Interviewer: The target is isochorismatase from Pseudomonadota: MKSKFTVEQSCLLVIDVQGRLAEMMHQKKQLFQHISTMIEAAKLFNIPIHWFEQYPKGLGPTHADIKALLAAAQYHEKITFSACGDGDCESGFEQALRESGRQQCIVTGIEAHVCVYQTVLDLVANGFAVKVNQQAVSSRDKTNKKLALNNMQRAGAEITSTEMILFELMRTAEHPNFRQVSRLLK

The starting minibinder is: SDPLLDALAEEGFNPEEFASIDDANQLLATVVTVRGGDLSGLSPEERAAFDALFDYVQANEGELSPDSREALRDARRRIARAERRRRQ

Backbone model:
């Protein structure tokens, strides 16, 4: 049975928002707005942020607008599609999660049907609770985004949105960050 | 069609549209990476644009950074591997 996420148990993943590929995402403008909002909200909540780049030699660095927000995030470079590696041994990312005790993963990034999809499947299989922010993930093609979201939900992840997860984390309008988060959502 | 190649295919290849040879190589490496090296699905216009980009990067290979040069070598290997699989 699924429960609501808490600030104390959550981490944010920002997966592979790099170079020219990021420029080609379906609904790129809204995608970047929602990823940025999630990063800024995570900072307000003191939720740890895991920042990934795949094959930056070829795919380039994280898009400048997103990278500018990630100075305090924990950086991970990978060549595998999954952030969890290819299954041979525990990745540095999985080790960081276990050391933190954070068991609730909020997932953003690209591509929904490749790196996001494989990471979510691995996290669910490894016993983590996973929520995918459908406004903060995308693919070059909207059909692949839709298929990926459906398949991740069937695999045991929950699909959420920016407002859904941020209000869930705050619990009440009396939360200390309520006004600041509300301004991010405008 | 391939959105990474759309502008080149529609407007023709112009090397002055790239900030550097490394920038051109990043586009090349990105196209190859997302396709797994398989160029067989490109339209004739997309293929012509890709070939022009590839020729430009190869002609200027000596000016690539070490990381970009490695990415170019990786791209060549992926194309060659995809070609072998298609023949099998």
């Amino acid at each position: 049975m699924k429960s609501k996420f808490t600030v104390e148990q959550s981490c944010l993943l920002v997966i592979d928002v790099q170079g020219r590929l990021a420029e080609m995402m379906h609904q790129k403008k809204q995608l970047f707005q929602h990823i940025s909002t999630m990063i800024e909200a995570a900072k307000l909540f003191n939720i740890p942020i895991h920042w990934f780049e795949q094959y930056p030699k070829g795919l380039g660095p994280t898009h400048a607008d997103i990278k500018a927000l990630l100075a305090a995030a924990q950086y991970h470079e990978k060549i595998t599609f999954s952030a969890c590696g290819d299954g041979d041994c525990e990745s540095g990312f999985e080790q960081a999660l276990r050391e933190s005790g954070r068991q609730q993963c909020i997932v953003t990034g690209i591509e929904a049907h490749v790196c996001v999809y494989q990471t979510v499947l691995d996290l669910v299989a490894n016993g983590f609770a996973v929520k995918v922010n459908q406004q903060a993930v995308s693919s070059r093609d909207k059909t692949n985004k839709k298929l990926a979201l459906n398949n991740m939900q069937r695999a045991g992840a929950e699909i959420t949105s920016t407002e859904m997860i941020l209000f869930e984390l705050m619990r009440t309008a009396e939360h200390p960050n309520f006004r600041q988060v509300s301004r991010l959502l405008k | 069609s391939d959105p990474l190649l759309d502008a080149l295919a529609e407007e023709g290849f112009n090397p002055e549209e790239f900030a550097s040879i490394d920038d051109a190589n990043q586009l090349l490496a990105t196209v190859v990476t997302v396709r797994g090296g398989d160029l067989s699905g490109l339209s004739p216009e997309e293929r012509a644009a890709f070939d022009a980009l590839f020729d430009y990067v190869q002609a200027n290979e000596g000016e690539l950074s070490p990381d970009s040069r490695e990415a170019l070598r990786d791209a060549r290997r992926r194309i060659a591997r995809a070609e072998r699989r298609r023949r099998q």

Designer: All the structures and outcomes here are computed predictions, not laboratory measurements.

Interviewer: The first round changes the binder's proline 3 to isoleucine, threonine 33 to leucine and valine 34 to aspartate. On the target, Pro3 grazes Met24, Thr33 rests on Leu59, and Val34 meets Leu21 and Arg140. What's the binding outcome?

Designer: A predicted reduction, so the starting design remains the baseline. No reliable bound arrangement emerges. Placing a charged aspartate against the target's oily Leu21 may be costly, but the three edits can't be separated.

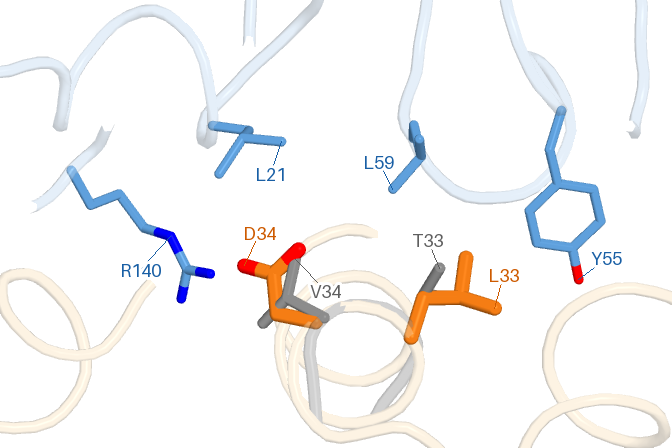
Threonine 33 to leucine and valine 34 to aspartate, overlaid on the earlier pose, with old side chains gray, new ones orange, and target Leu21, Tyr55, Leu59 and Arg140 blue. Each close-up shows one of several predicted models, with close polar atoms joined by dashes; the description keeps to bonds found in a majority of the models.

Interviewer: Is threonine 33 to phenylalanine alone, at that helix 2 contact with target Leu59, predicted to strengthen or weaken binding?

Designer: Predicted to strengthen it, and it becomes the baseline. Phe33 keeps Leu59 and also reaches the target's Gln54, Tyr55 and Phe81, while binder Arg78 gains a hydrogen bond to Tyr55. The broad ring probably covers a partly aromatic patch that threonine is too small to span.

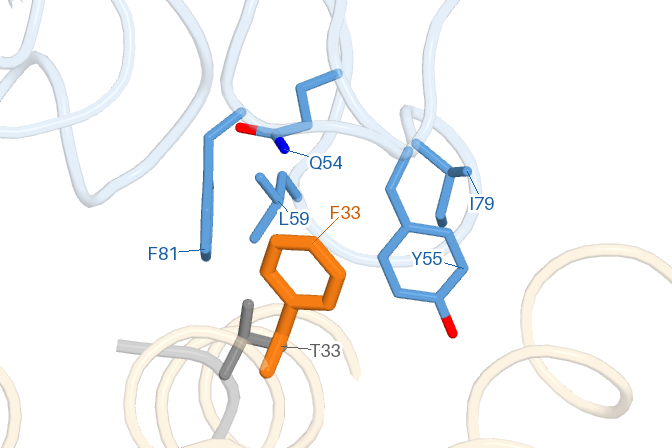
Threonine 33 to phenylalanine, with target Gln54, Tyr55, Leu59, Ile79 and Phe81.

Interviewer: Evaluate leucine 4 to arginine with phenylalanine 33 to isoleucine. Leu4, in helix 1, lies against target Arg20 and Met24, and Phe33 covers the patch you just described.

Designer: It probably underperforms the baseline by a wide margin, and the binder can't be placed with confidence. Losing the ring and putting a charge beside target Met24 could each contribute.

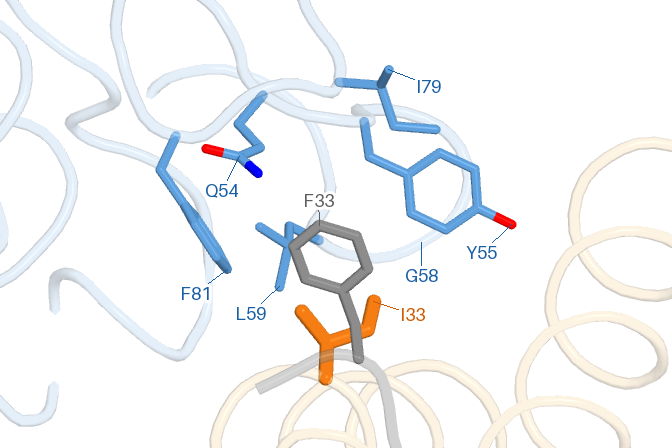
Phenylalanine 33 to isoleucine, with target Gln54, Tyr55, Leu59 and Phe81.

Interviewer: What do phenylalanine 18 to aspartate and alanine 71 to valine do to affinity? Phe18, in a loop, leans on target Arg20. Ala71, in helix 4, skims target Tyr55, Lys57 and Gly58.

Designer: Predicted affinity decreases sharply, with no dependable pose to inspect. Aspartate could attract arginine but offers no flat face to lie against it, and branched valine may crowd its site or strain the helix.

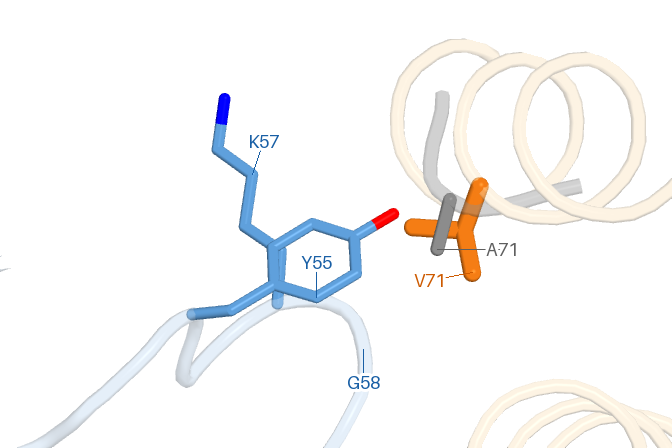
Alanine 71 to valine, with target Tyr55, Lys57 and Gly58.

Interviewer: Next are valine 34 to methionine, glutamate 70 to aspartate and leucine 72 to phenylalanine. Val34 now only brushes target Arg140, Glu70 lies against target Lys57 in a salt bridge, and Leu72 has no lasting target contact. How does this stack up?

Designer: Ahead in predicted binding, so all three edits carry forward. Met34 settles on target Leu21, Asp70 keeps the salt bridge, and Phe72 stays off the interface. Methionine's longer, flexible, nonpolar chain plausibly suits Leu21, though this round doesn't isolate it.

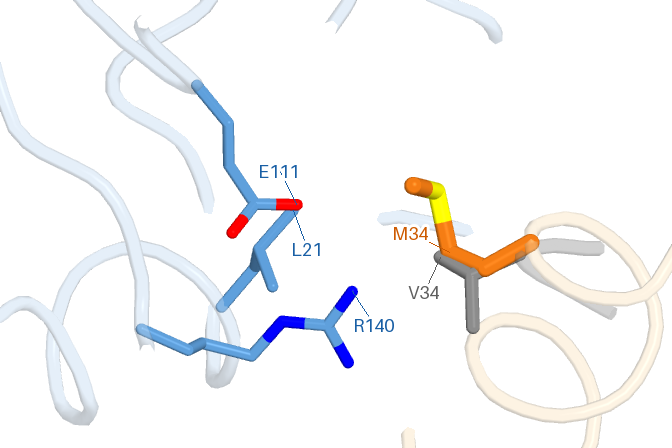
Valine 34 to methionine, with target Leu21, Glu111 and Arg140.

Interviewer: What's the outcome of leucine 27 to glutamate with aspartate 74 to methionine? Leu27, in helix 2, touches target Arg20. Asp74, in helix 4, sits against target Tyr55 and hydrogen-bonds to it.

Designer: A large reduction in predicted binding. Glu27 forms a salt bridge with Arg20, but binder Asp23 loses its own, and binder Phe18 loses contact there too. Met74 scarcely reaches Tyr55. The variant seems to trade one charge pair for another while giving up packing and a hydrogen bond.

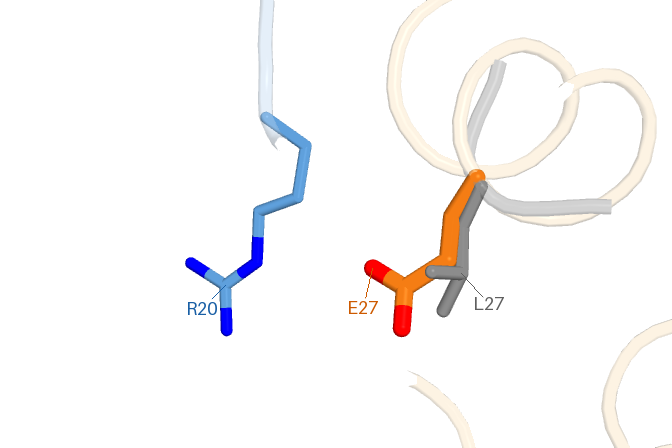
Leucine 27 to glutamate, with target Arg20.

Interviewer: Take leucine 4 to aspartate, phenylalanine 18 to tyrosine and alanine 71 to arginine. On the target, Leu4 lightly touches Met24 and Arg140, Phe18 meets Arg20, and Ala71 meets Lys57. Stronger or weaker?

Designer: Predicted to be much weaker, and no trustworthy pose appears. Arginine may repel the target's Lys57, and aspartate is a poor partner for its Met24, but either explanation is conjecture.

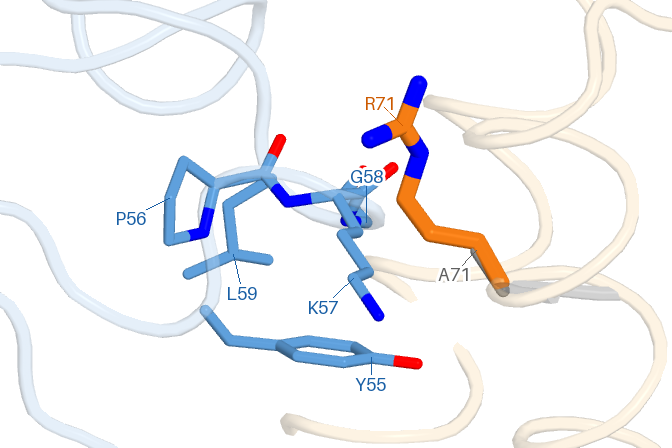
Alanine 71 to arginine, overlaid on the earlier pose, with target Tyr55 through Leu59.

Interviewer: Evaluate alanine 29 to serine, where helix 2 lies against target Gly58.

Designer: It probably matches the baseline, so alanine stays. Ser29 makes the same contact. Glycine has no side chain and lets a helix approach closely, which likely suits either small residue.

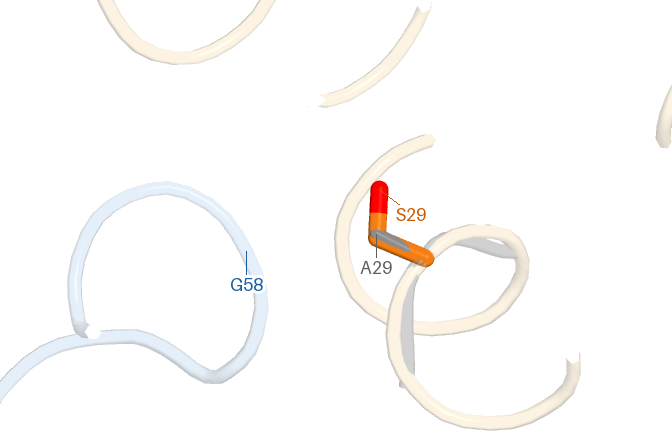
Alanine 29 to serine, with target Gly58.

Interviewer: How does arginine 78 to methionine affect affinity? Arg78, in helix 4, hydrogen-bonds to target Tyr55.

Designer: There's no discernible effect on computed affinity, and the baseline stands. Met78 has no persistent target contact, which suggests that this hydrogen bond adds little overall.

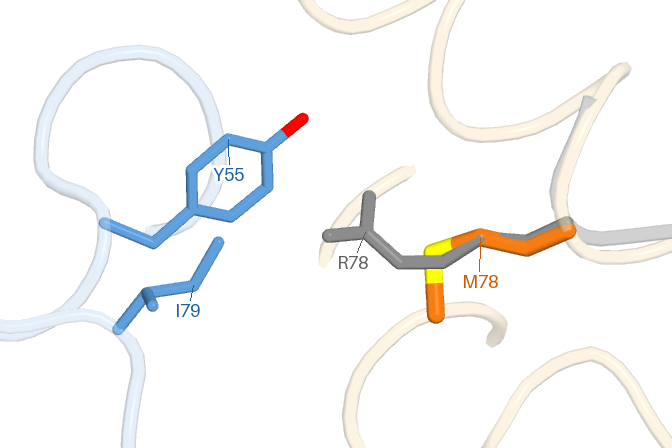
Arginine 78 to methionine, with target Tyr55 and Ile79.

Interviewer: Now glutamine 58 to glutamate joins arginine 78 to methionine. Binder Gln58, in helix 3, has no stable target contact, and Arg78 has its bond to target Tyr55. Where does the pair stand?

Designer: Far ahead in the predictions, and both enter the baseline. Neither new residue holds on to the target, yet contacts shift elsewhere. Binder Pro3 meets target Met24, and binder Glu11 forms a salt bridge with target Arg20, which parts from binder Phe18, Asp23 and Leu27. Since Met78 alone changes little, Glu58 appears to matter, at least alongside it. The contacts don't show how it acts.

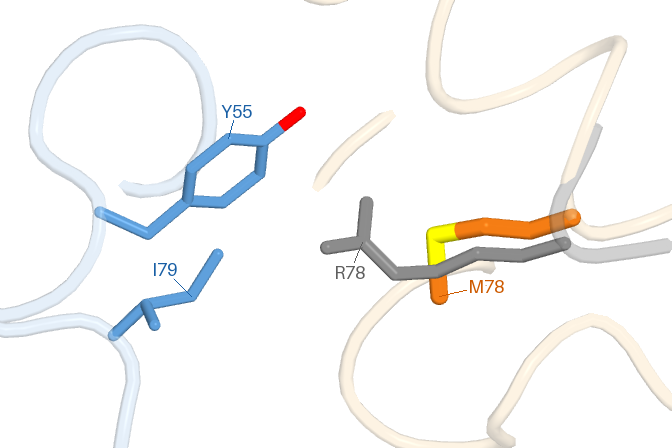
Arginine 78 to methionine in the paired variant, with target Tyr55 and Ile79.

Interviewer: What comes of arginine 73 to glutamate? Arg73 sits in helix 4 without a regular partner on the target.

Designer: A large predicted reduction in binding. Glu73 has no partner there either, but binder Pro3, Glu11 and Met34 lose their respective contacts with target Met24, Arg20 and Leu21, and binder Asp23 returns to Arg20. Reversing the charge may act indirectly, perhaps by altering how the helices sit together.

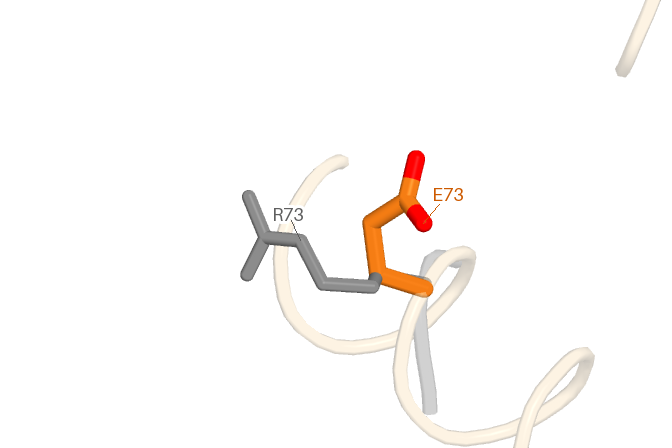
Arginine 73 to glutamate, with no target residue near enough to draw.

Interviewer: Do leucine 27 to histidine and aspartate 67 to proline strengthen or weaken binding? Leu27 now only grazes target Arg20, and Asp67, in helix 4, rests on target Lys57.

Designer: They're predicted to weaken it greatly. His27 lies against Arg20 and hydrogen-bonds to it, while Pro67 hardly meets Lys57. Binder Phe18 and Asp23 return to Arg20, and the same Pro3, Glu11 and Met34 contacts disappear. Proline may distort its helix, or histidine may draw Arg20 away from Glu11.

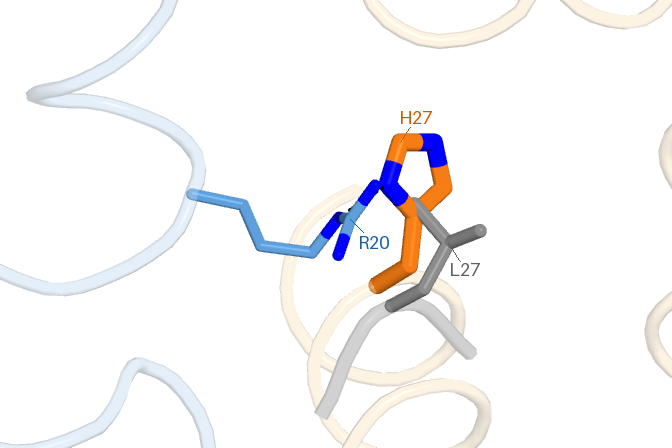
Leucine 27 to histidine, with target Arg20.

Interviewer: Evaluate leucine 4 to valine with alanine 29 to leucine. The old residues touch target Met24 and Gly58, respectively.

Designer: It probably falls far short of the baseline. Both contacts survive, but binder Asp2 and Glu11 lose their salt bridges to target Arg140 and Arg20, and Pro3 leaves Met24. Arg20 goes back to binder Phe18, Asp23 and Leu27. A bulky leucine against Gly58 could displace the binder, although the shorter Val4 may share the blame.

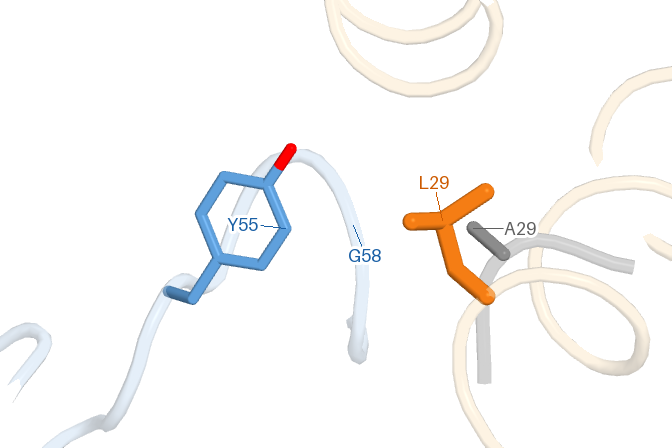
Alanine 29 to leucine, with target Tyr55 and Gly58.

Interviewer: What happens to affinity with leucine 8 to valine and alanine 29 to serine? Leu8, in helix 1, makes no sustained target contact, while Ala29 sits on target Gly58.

Designer: Modelled affinity drops steeply. Ser29 keeps Gly58 and Val8 stays off the target, but the binder's Pro3 leaves Met24, and its Glu11 yields Arg20 to those same three residues. Serine is neutral on an earlier baseline, so suspicion falls on Val8, which may support helix 1 less well.

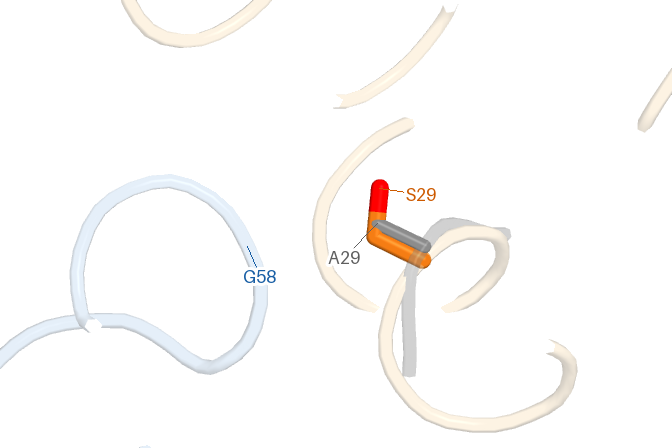
Alanine 29 to serine in the paired variant, with target Gly58.

Interviewer: How do methionine 34 to valine and aspartate 67 to glutamate compare with the baseline? Met34 contacts target Leu21, and Asp67 contacts target Lys57.

Designer: Far behind in predicted binding, though both new residues keep those partners. Target Arg20 loses its salt bridge with binder Glu11 and its backbone hydrogen bond with binder Gln26, picking up Asp23 and Leu27 instead. Side-chain length at either edited position may set how the binder sits.

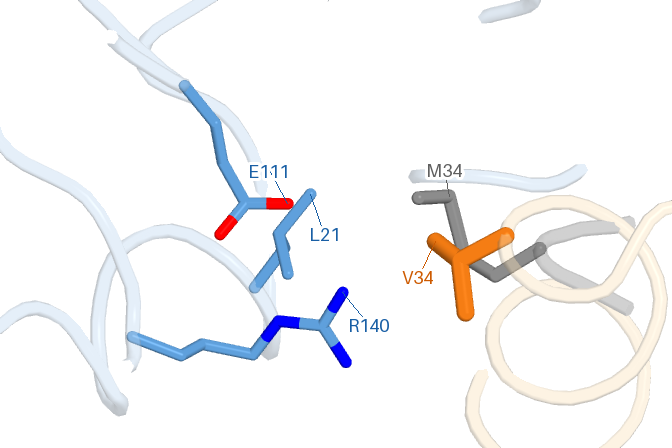
Methionine 34 to valine, with target Leu21, Glu111 and Arg140.

Interviewer: What's the outcome of leucine 4 to isoleucine with aspartate 70 to glutamate? Leu4 rests on target Met24, and Asp70 on target Lys57.

Designer: A reduction in predicted binding. Ile4 keeps Met24 and adds target Leu21, and Glu70 adds a salt bridge to Lys57, while binder Asp74 no longer nestles against target Tyr55. That loss might outweigh the gains, but the contacts give no clear explanation.

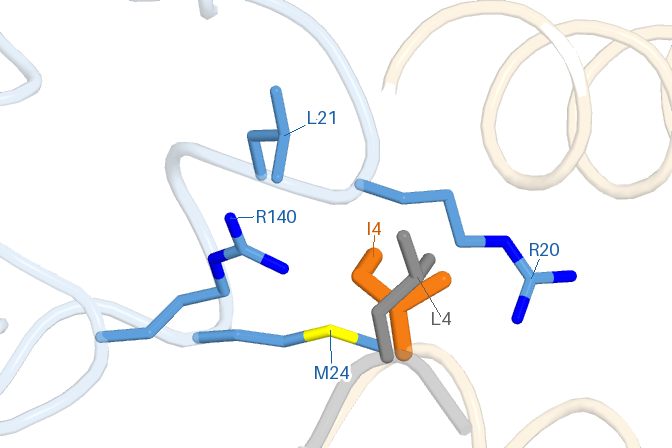
Leucine 4 to isoleucine, with target Arg20, Leu21, Met24 and Arg140.

Interviewer: Which design comes out best overall?

Designer: The one from the tenth round: SDPLLDALAEEGFNPEEFASIDDANQLLATVVFMRGGDLSGLSPEERAAFDALFDYVEANEGELSPDSRDAFRDARRMIARAERRRRQ

It carries threonine 33 to phenylalanine, valine 34 to methionine, glutamine 58 to glutamate, glutamate 70 to aspartate, leucine 72 to phenylalanine and arginine 78 to methionine. Its predicted binding is far better than the start's, and its interface is modelled with confidence.

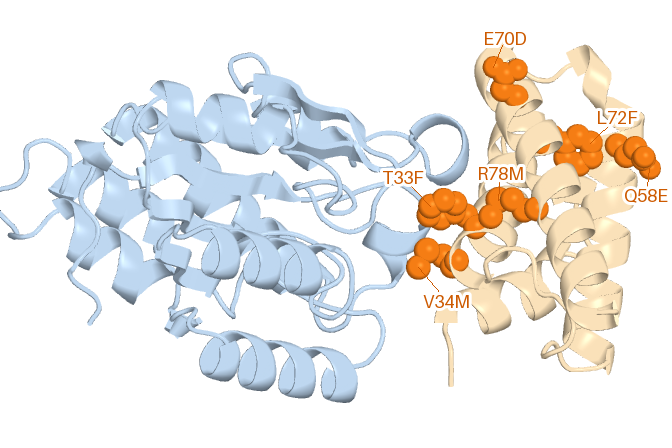
The final complex, with the target pale blue, the binder pale orange, and side chains that differ from the start as orange spheres.

Interviewer: So what does this target want from a binder?

Designer: In helix 2, the predictions most clearly favor an aromatic ring at position 33, which in the final design covers target Gln54, Tyr55, Leu59 and Ile79. Less directly, they favor a small residue at 29 against target Gly58 and a long nonpolar one at 34 against target Leu21. Binder Gln26 and Thr30 also rest on Leu59, with Gln26 bonding to the backbone of target Arg20.

In helix 4, they favor aspartates at 67 and 70 and alanine at 71 around target Lys57, plus a hydrogen-bonding aspartate at 74 for Tyr55. Near the binder's amino terminus, they favor Pro3 and Leu4 on target Met24, with acidic Asp2 and Glu11 pairing with target Arg140 and Arg20. Away from the interface, they favor keeping binder Glu58 with Met78, along with Arg73 and probably Leu8.

They disfavor reversing the charge at binder position 73. Variants with a charge at 4 or 34, bulk at 29 or 71, or proline at 67 also fare poorly, though those edits always come with others. A new salt bridge or hydrogen bond is no guarantee of better predicted binding when contacts elsewhere are lost.